User: The target is a PD(D/E)XK endonuclease domain-containing protein: MVAISTVLGAAGEHYVMCQLLRRGLIAALAPVGVPNCDIVVTDDIGDRLCAVQVKTRLDKGSDGGWHMSKKHETIVAPRLFYAFLDFGKSLTDPPMCFLVPSATVADVLERAHAVWLSNPGKNGQQHKDSDFRRFLPNYDKVGVPIGCGAGWLEPYREQWNSLVEQVTA

The starting minibinder has 72 residues: MKKKFKSSDDQYEFAQNILAEAKEVKENPKLSPEEKRRKLAALKKKGQYYLKGGNSEDAEFFVEVFKESLED

Co-folded model of the target and the binder:
Amino acid sequence: MVAISTVLGAAGEHYVMCQLLRRGLIAALAPVGVPNCDIVVTDDIGDRLCAVQVKTRLDKGSDGGWHMSKKHETIVAPRLFYAFLDFGKSLTDPPMCFLVPSATVADVLERAHAVWLSNPGKNGQQHKDSDFRRFLPNYDKVGVPIGCGAGWLEPYREQWNSLVEQVTA
Amino acid sequence: MKKKFKSSDDQYEFAQNILAEAKEVKENPKLSPEEKRRKLAALKKKGQYYLKGGNSEDAEFFVEVFKESLED
């Protein structure tokens, strides 16, 4: 009994694997159950390693983002990256992948949540803290103006070269 | 009885409020373990009901986020 989100997540991991292997990198899936890492990446001599966590969605409904949690505000390493993958609305849509350093993700999540907490609710009530986070392609759309509005993720789109440089440098 | 959000801002606020309430239940020392389980089940069902009206994948991701937010 496999949930649709589990199969979709596996598809996302394989898309990222495909992109890395086509660029001549050695890439392997981490063992099942390893926290915070889906793919380990190195060059052909094994000198440097990077880790990638894949977050996958379809372009249906909601705020356009990926779910995250408070723990992602502290999971930071210079060679840890997130691949935020959107498979689009239909099977014929090209996938979009944003490769984002873990430090950037952590900073954005923390700043976005702080602003949201400081905003009044729609009925004037104070927002209450939780561990719920969303990584959004447009935070302005949810009233969280942190400089990450429409298009802010475009510099990270398909930026496999930044990961290649980390592994081969 | 489907409820559709007027905007992504409304959906975001609804999800945040449900998960904040769930955290308050989880951390309330005055509730028995059975009462915690009952209240959390009700919050999960409420979140799934409202999110399912818009997109079944959002409802499925809500379940994952709900579980993750309550584990430590």

Where do they meet?

Advisor: Binder helix 1 lies against target Trp116, Lys122 and the stretch from Lys128 to Arg134. Helix 3 and the preceding loop reach target Ile4, Ser5, the loop around Ser62, and His67. All structures and binding effects here are computed predictions, not laboratory measurements. Each mutant is compared with the template, the best design so far.

User: Would E57Q be a step backward for this binder?

Advisor: No, the prediction is more like standing still. Binder Glu57 rests against target Leu58 and Lys60. The neutral glutamine keeps Leu58 and trades Lys60 for Ile4, apparently an even exchange. The template stays.

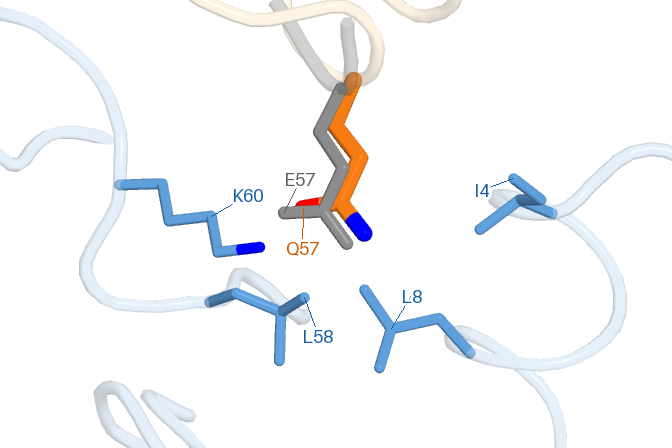
E57Q, with the old side chain gray, the new one orange, and target Ile4, Leu8, Leu58 and Lys60 blue. Only one of the repeated predictions is pictured each time, with dashes for its possible hydrogen bonds; the text goes by what most predictions agree on, which may be fewer bonds.

User: Identify the impact of D10W on binding strength.

Advisor: Predicted binding strength decreases. Binder Asp10 forms a salt bridge with target Lys122, which a bulky, uncharged tryptophan cannot replace. That loss may be the cause, though the mutant cannot be placed reliably on the target.

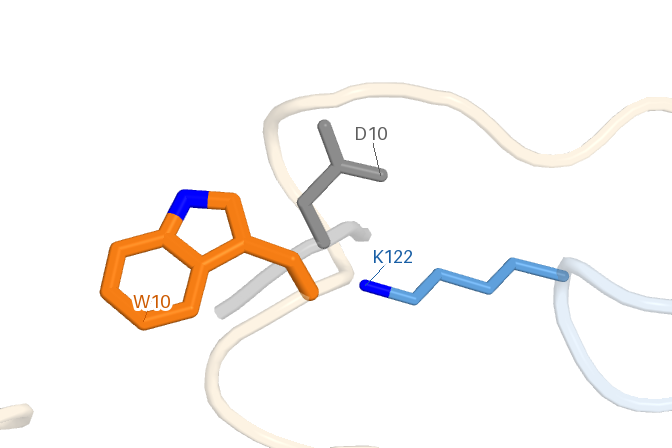
D10W beside target Lys122.

User: With N17T, is binding tightened or loosened?

Advisor: Seemingly neither, as modelled. Binder Asn17 only grazes target Trp116 and Gln125, and threonine makes no lasting contact. Hydrogen bonds appear from binder Gln11 to target Ser62 and binder Glu13 to target His127, without evident benefit, so Asn17 stays.

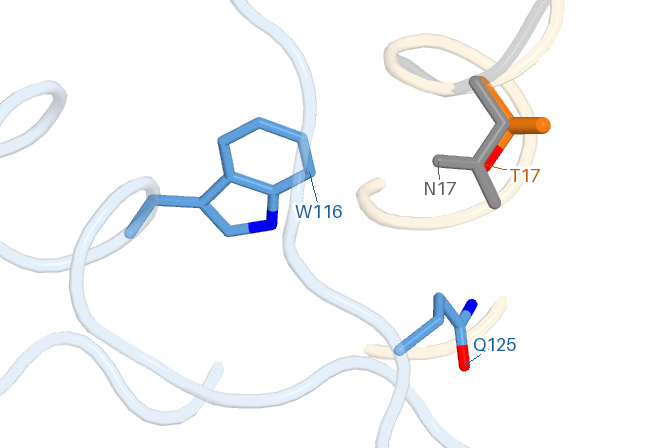
N17T with target Trp116 and Gln125.

User: Give me a call on E64Y: keep, cut, or indifferent?

Advisor: Cut; predicted binding worsens. Glu64, on binder helix 3, hydrogen-bonds to target Ser5. An aromatic ring may fit that polar spot poorly, but there is no dependable structure of the mutant complex to confirm it.

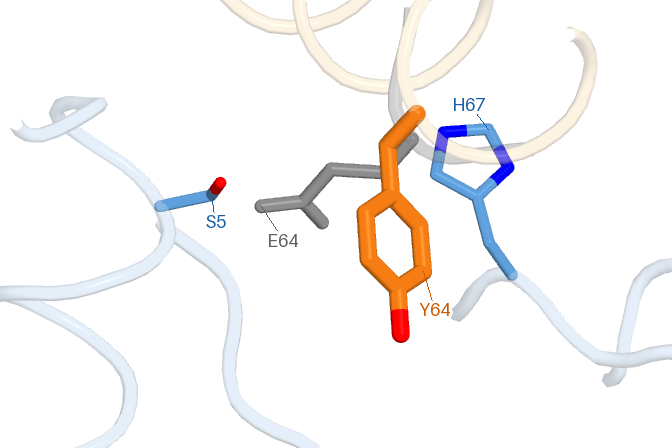
E64Y near target Ser5 and His67.

User: Would Y12G set the binder back?

Advisor: Yes, computed binding worsens. Tyr12, on binder helix 1, nestles among target Trp116, Arg134, Leu136 and Val142. The mutant finds no convincing placement, plausibly because glycine leaves that surface uncovered and also tends to loosen helices.

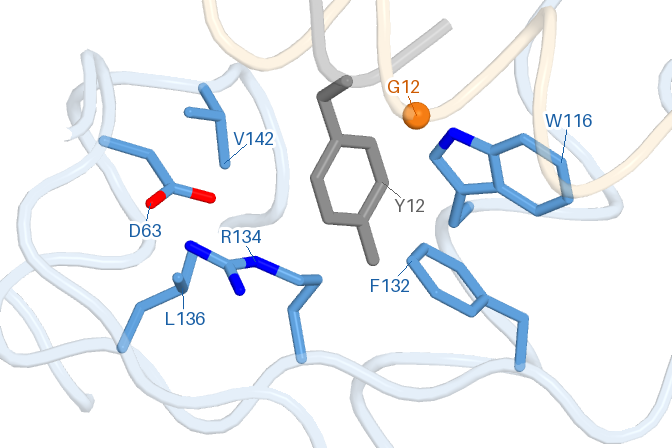
Y12G among target Trp116, Arg134, Leu136 and Val142.

User: What is the impact of Q16E on binding strength?

Advisor: It is predicted to decrease. Binder Gln16 lies against target Trp116 and Phe132 and hydrogen-bonds to Ser130. Glutamate is similar in size but charged, and its side chain cannot donate a hydrogen bond. Either could matter, although the mutant's position is uncertain.

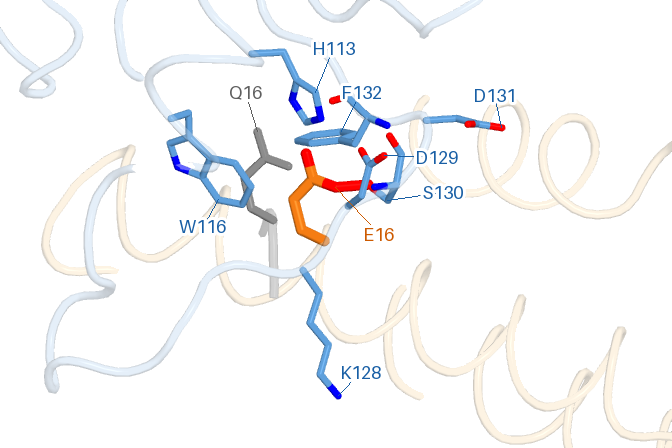
Q16E with target Trp116, Asp129, Ser130, Asp131 and Phe132.

User: Does N55S/E68N tighten or loosen binding?

Advisor: Neither, going by the prediction. In the binder loop, Ser55 touches target Lys60 but lacks Asn55's hydrogen bond to that backbone and its contact with Gly61. On helix 3, Asn68 gives up Glu68's salt bridge to target Lys71. New contacts, including binder Phe61 against target Phe132, may compensate. Neither mutation is adopted here.

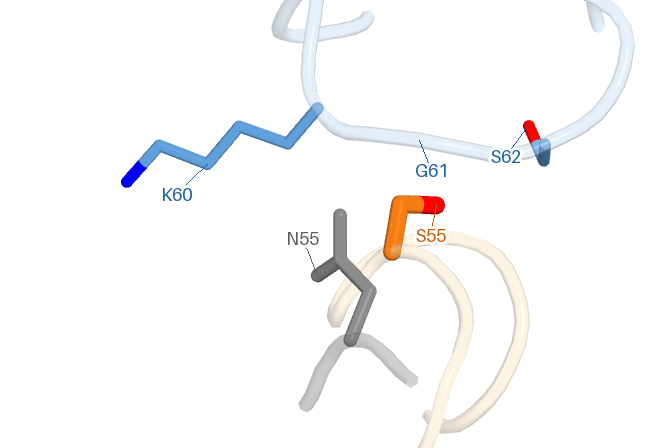
N55S beside target Lys60, Gly61 and Ser62.

User: Your call on E60D: keep, cut, or indifferent?

Advisor: Indifferent; modelled binding is flat. Binder Glu60 leans on target Ile4 and hydrogen-bonds to its backbone, whereas the shorter aspartate hardly reaches Ile4 or Ser5. Gains elsewhere, such as binder Ser8 and Gln11 meeting target Ser62, may offset that. The template is still the starting design.

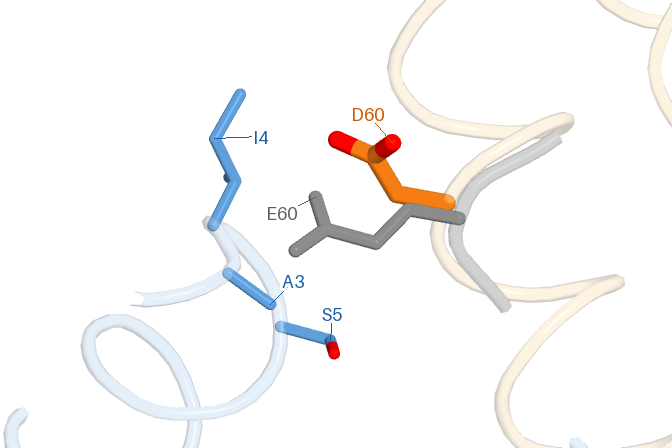
E60D near target Ala3, Ile4 and Ser5.

User: Would Y12V be a step backward?

Advisor: Yes, binding is expected to worsen, and no trustworthy arrangement emerges. Valine is hydrophobic but probably too short to span target Trp116, Arg134, Leu136 and Val142 as tyrosine does. Together with the glycine mutant, this suggests the large ring matters.

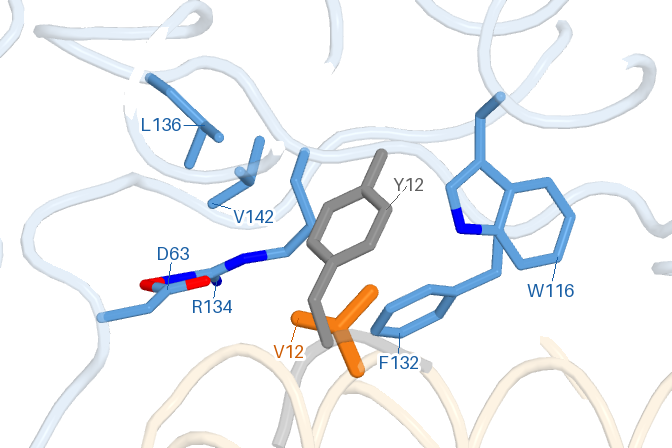
Y12V among target Trp116, Arg134, Leu136 and Val142.

User: Identify the impact of N55S/D58T.

Advisor: Predicted binding strength increases, and this becomes the template. Binder Asn55 and Asp58 hydrogen-bond to target Lys60 and Ser62 respectively, yet neither replacement holds a steady contact. Elsewhere, binder Glu13, Lys23 and Phe61 gain contacts with target His127, Ser130 and Phe132 respectively, while binder Gln16 loses its hydrogen bond to Ser130. The same gains accompany N55S/E68N, so the contacts do not readily explain the improvement, and neither mutation can take sole credit.

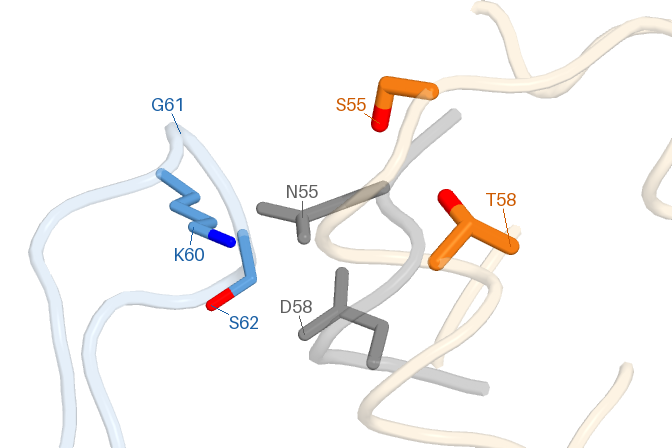
N55S/D58T with target Lys60, Gly61 and Ser62.

User: With A20E, is binding tightened or loosened?

Advisor: Greatly loosened, by the look of the prediction. Ala20, on binder helix 1, sits against target Lys128. Glutamate could in principle pair with lysine, but the mutant has no reliable placement. Perhaps the space is too tight, or target Asp129 repels the charge.

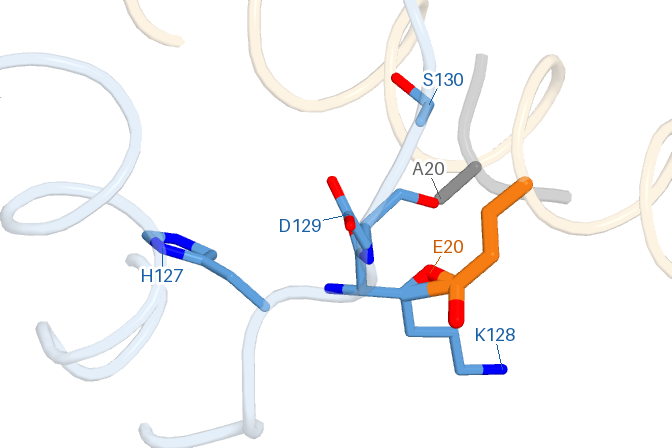
A20E beside target His127, Lys128, Asp129 and Ser130.

User: Keep, cut, or indifferent on F61A?

Advisor: Keep; computed binding improves, making this the template. Binder Phe61 presses against target Phe132 and Arg134, whereas Ala61 meets His67 and Phe132 as the binder shifts. Binder Tyr12 leaves target Val142 and gains packing and a backbone hydrogen bond with Phe132. Binder Asp9 switches its salt bridge from target Lys122 to Arg134. Removing the ring seems to let helix 1 settle differently.

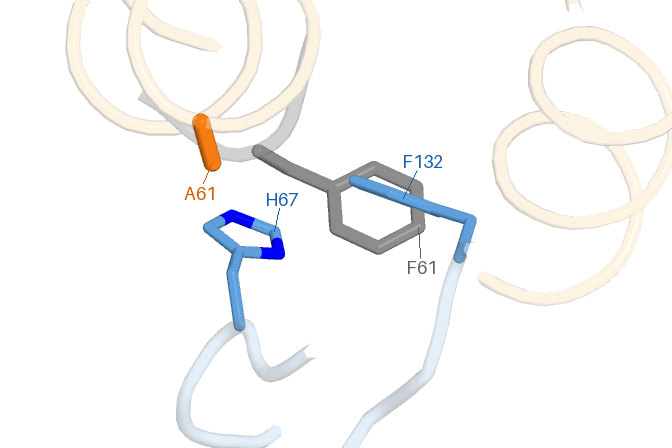
F61A near target His67 and Phe132, with the old binder laid onto the new pose.

User: Would D10K be a step backward?

Advisor: Yes, a large one in the prediction. Binder Asp10 now only brushes target Lys122, and lysine makes no stable contact, so direct contacts do not explain the drop. Since tryptophan also fares worse, the negative charge may be useful here, with lysine adding repulsion from Lys122.

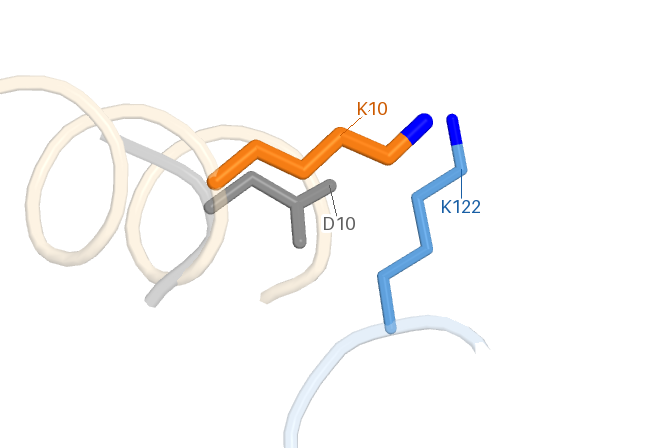
D10K beside target Lys122.

User: How does Q16N affect binding strength?

Advisor: Modelled binding strength increases, and the mutation joins the template. Binder Asn16 gives up glutamine's contacts with target Phe132 but keeps Trp116 and the hydrogen bonds to Ser130. Binder Gln11 and Ser55 gain hydrogen bonds to target Asp63, while some contacts lapse, including binder Glu13's bond to the target Lys122 backbone. Given the glutamate result, a neutral amide appears to suit this spot, the shorter one more so.

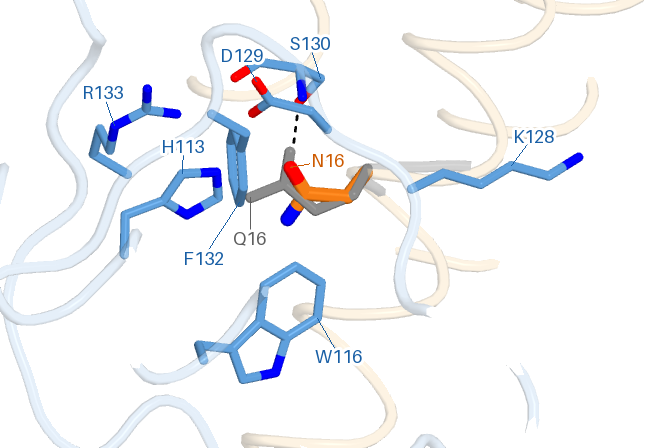
Q16N with target Trp116, Ser130 and Phe132.

User: With E57Q/L70I, is binding tightened or loosened?

Advisor: Tightened, according to the prediction, so both are carried forward. Binder Glu57 only skims the target, whereas Gln57 hydrogen-bonds to the backbone of target Thr56 and Leu58 and rests against Arg57. An amide can both donate and accept, which suits exposed backbone. Binder position 70 has no persistent contact with either side chain. Still, E57Q alone is neutral in the starting design, so the gain may depend on the intervening mutations or on Ile70.

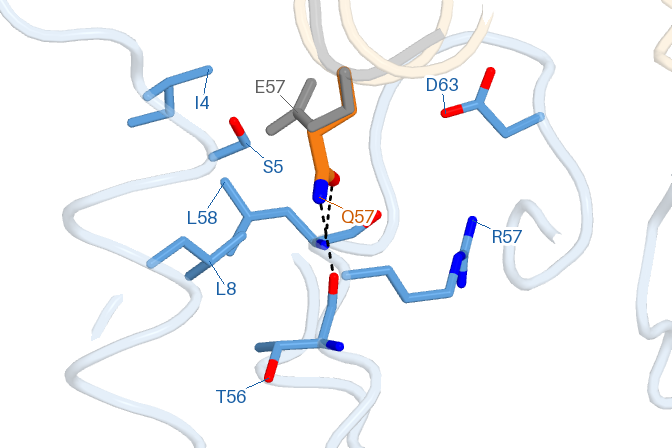
E57Q with target Thr56, Arg57 and Leu58.

User: Which design comes out best, and what does this target want?

Advisor: The best carries Q16N/N55S/E57Q/D58T/F61A/L70I: MKKKFKSSDDQYEFANNILAEAKEVKENPKLSPEEKRRKLAALKKKGQYYLKGGSSQTAEAFVEVFKESIED

It is predicted to bind far better than the start, with a confidently modelled interface.

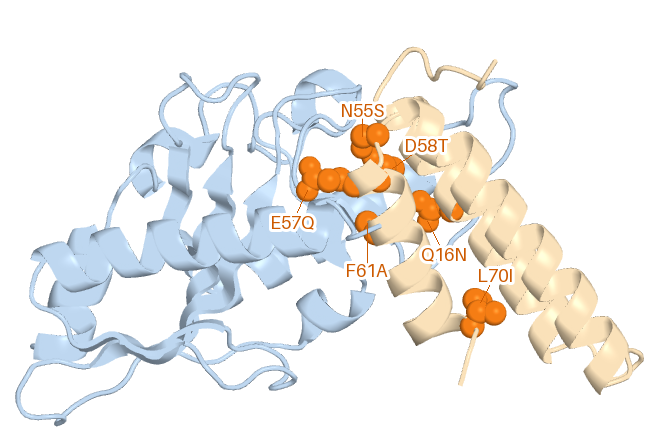
The final complex, with the target pale blue, the binder pale orange, and side chains that differ from the start as orange spheres.

On binder helix 1, the predictions favor a large aromatic at 12, against target His113, Trp116 and Phe132 through Arg134, and a short neutral amide at 16 for target Ser130. They also favor a small residue at 20, facing target Lys128, and aspartate at 10.

On helix 3, they favor alanine over phenylalanine at 61, beside target His67. Neutral polar residues at binder 55, 57 and 58 end up hydrogen-bonding to target Asp63, His67 and the Thr56 and Leu58 backbone, though their support comes from paired mutations.

The changes to avoid, by these predictions, are glycine or valine at binder position 12, glutamate at 16 or 20, tryptophan or lysine at 10, and tyrosine at 64.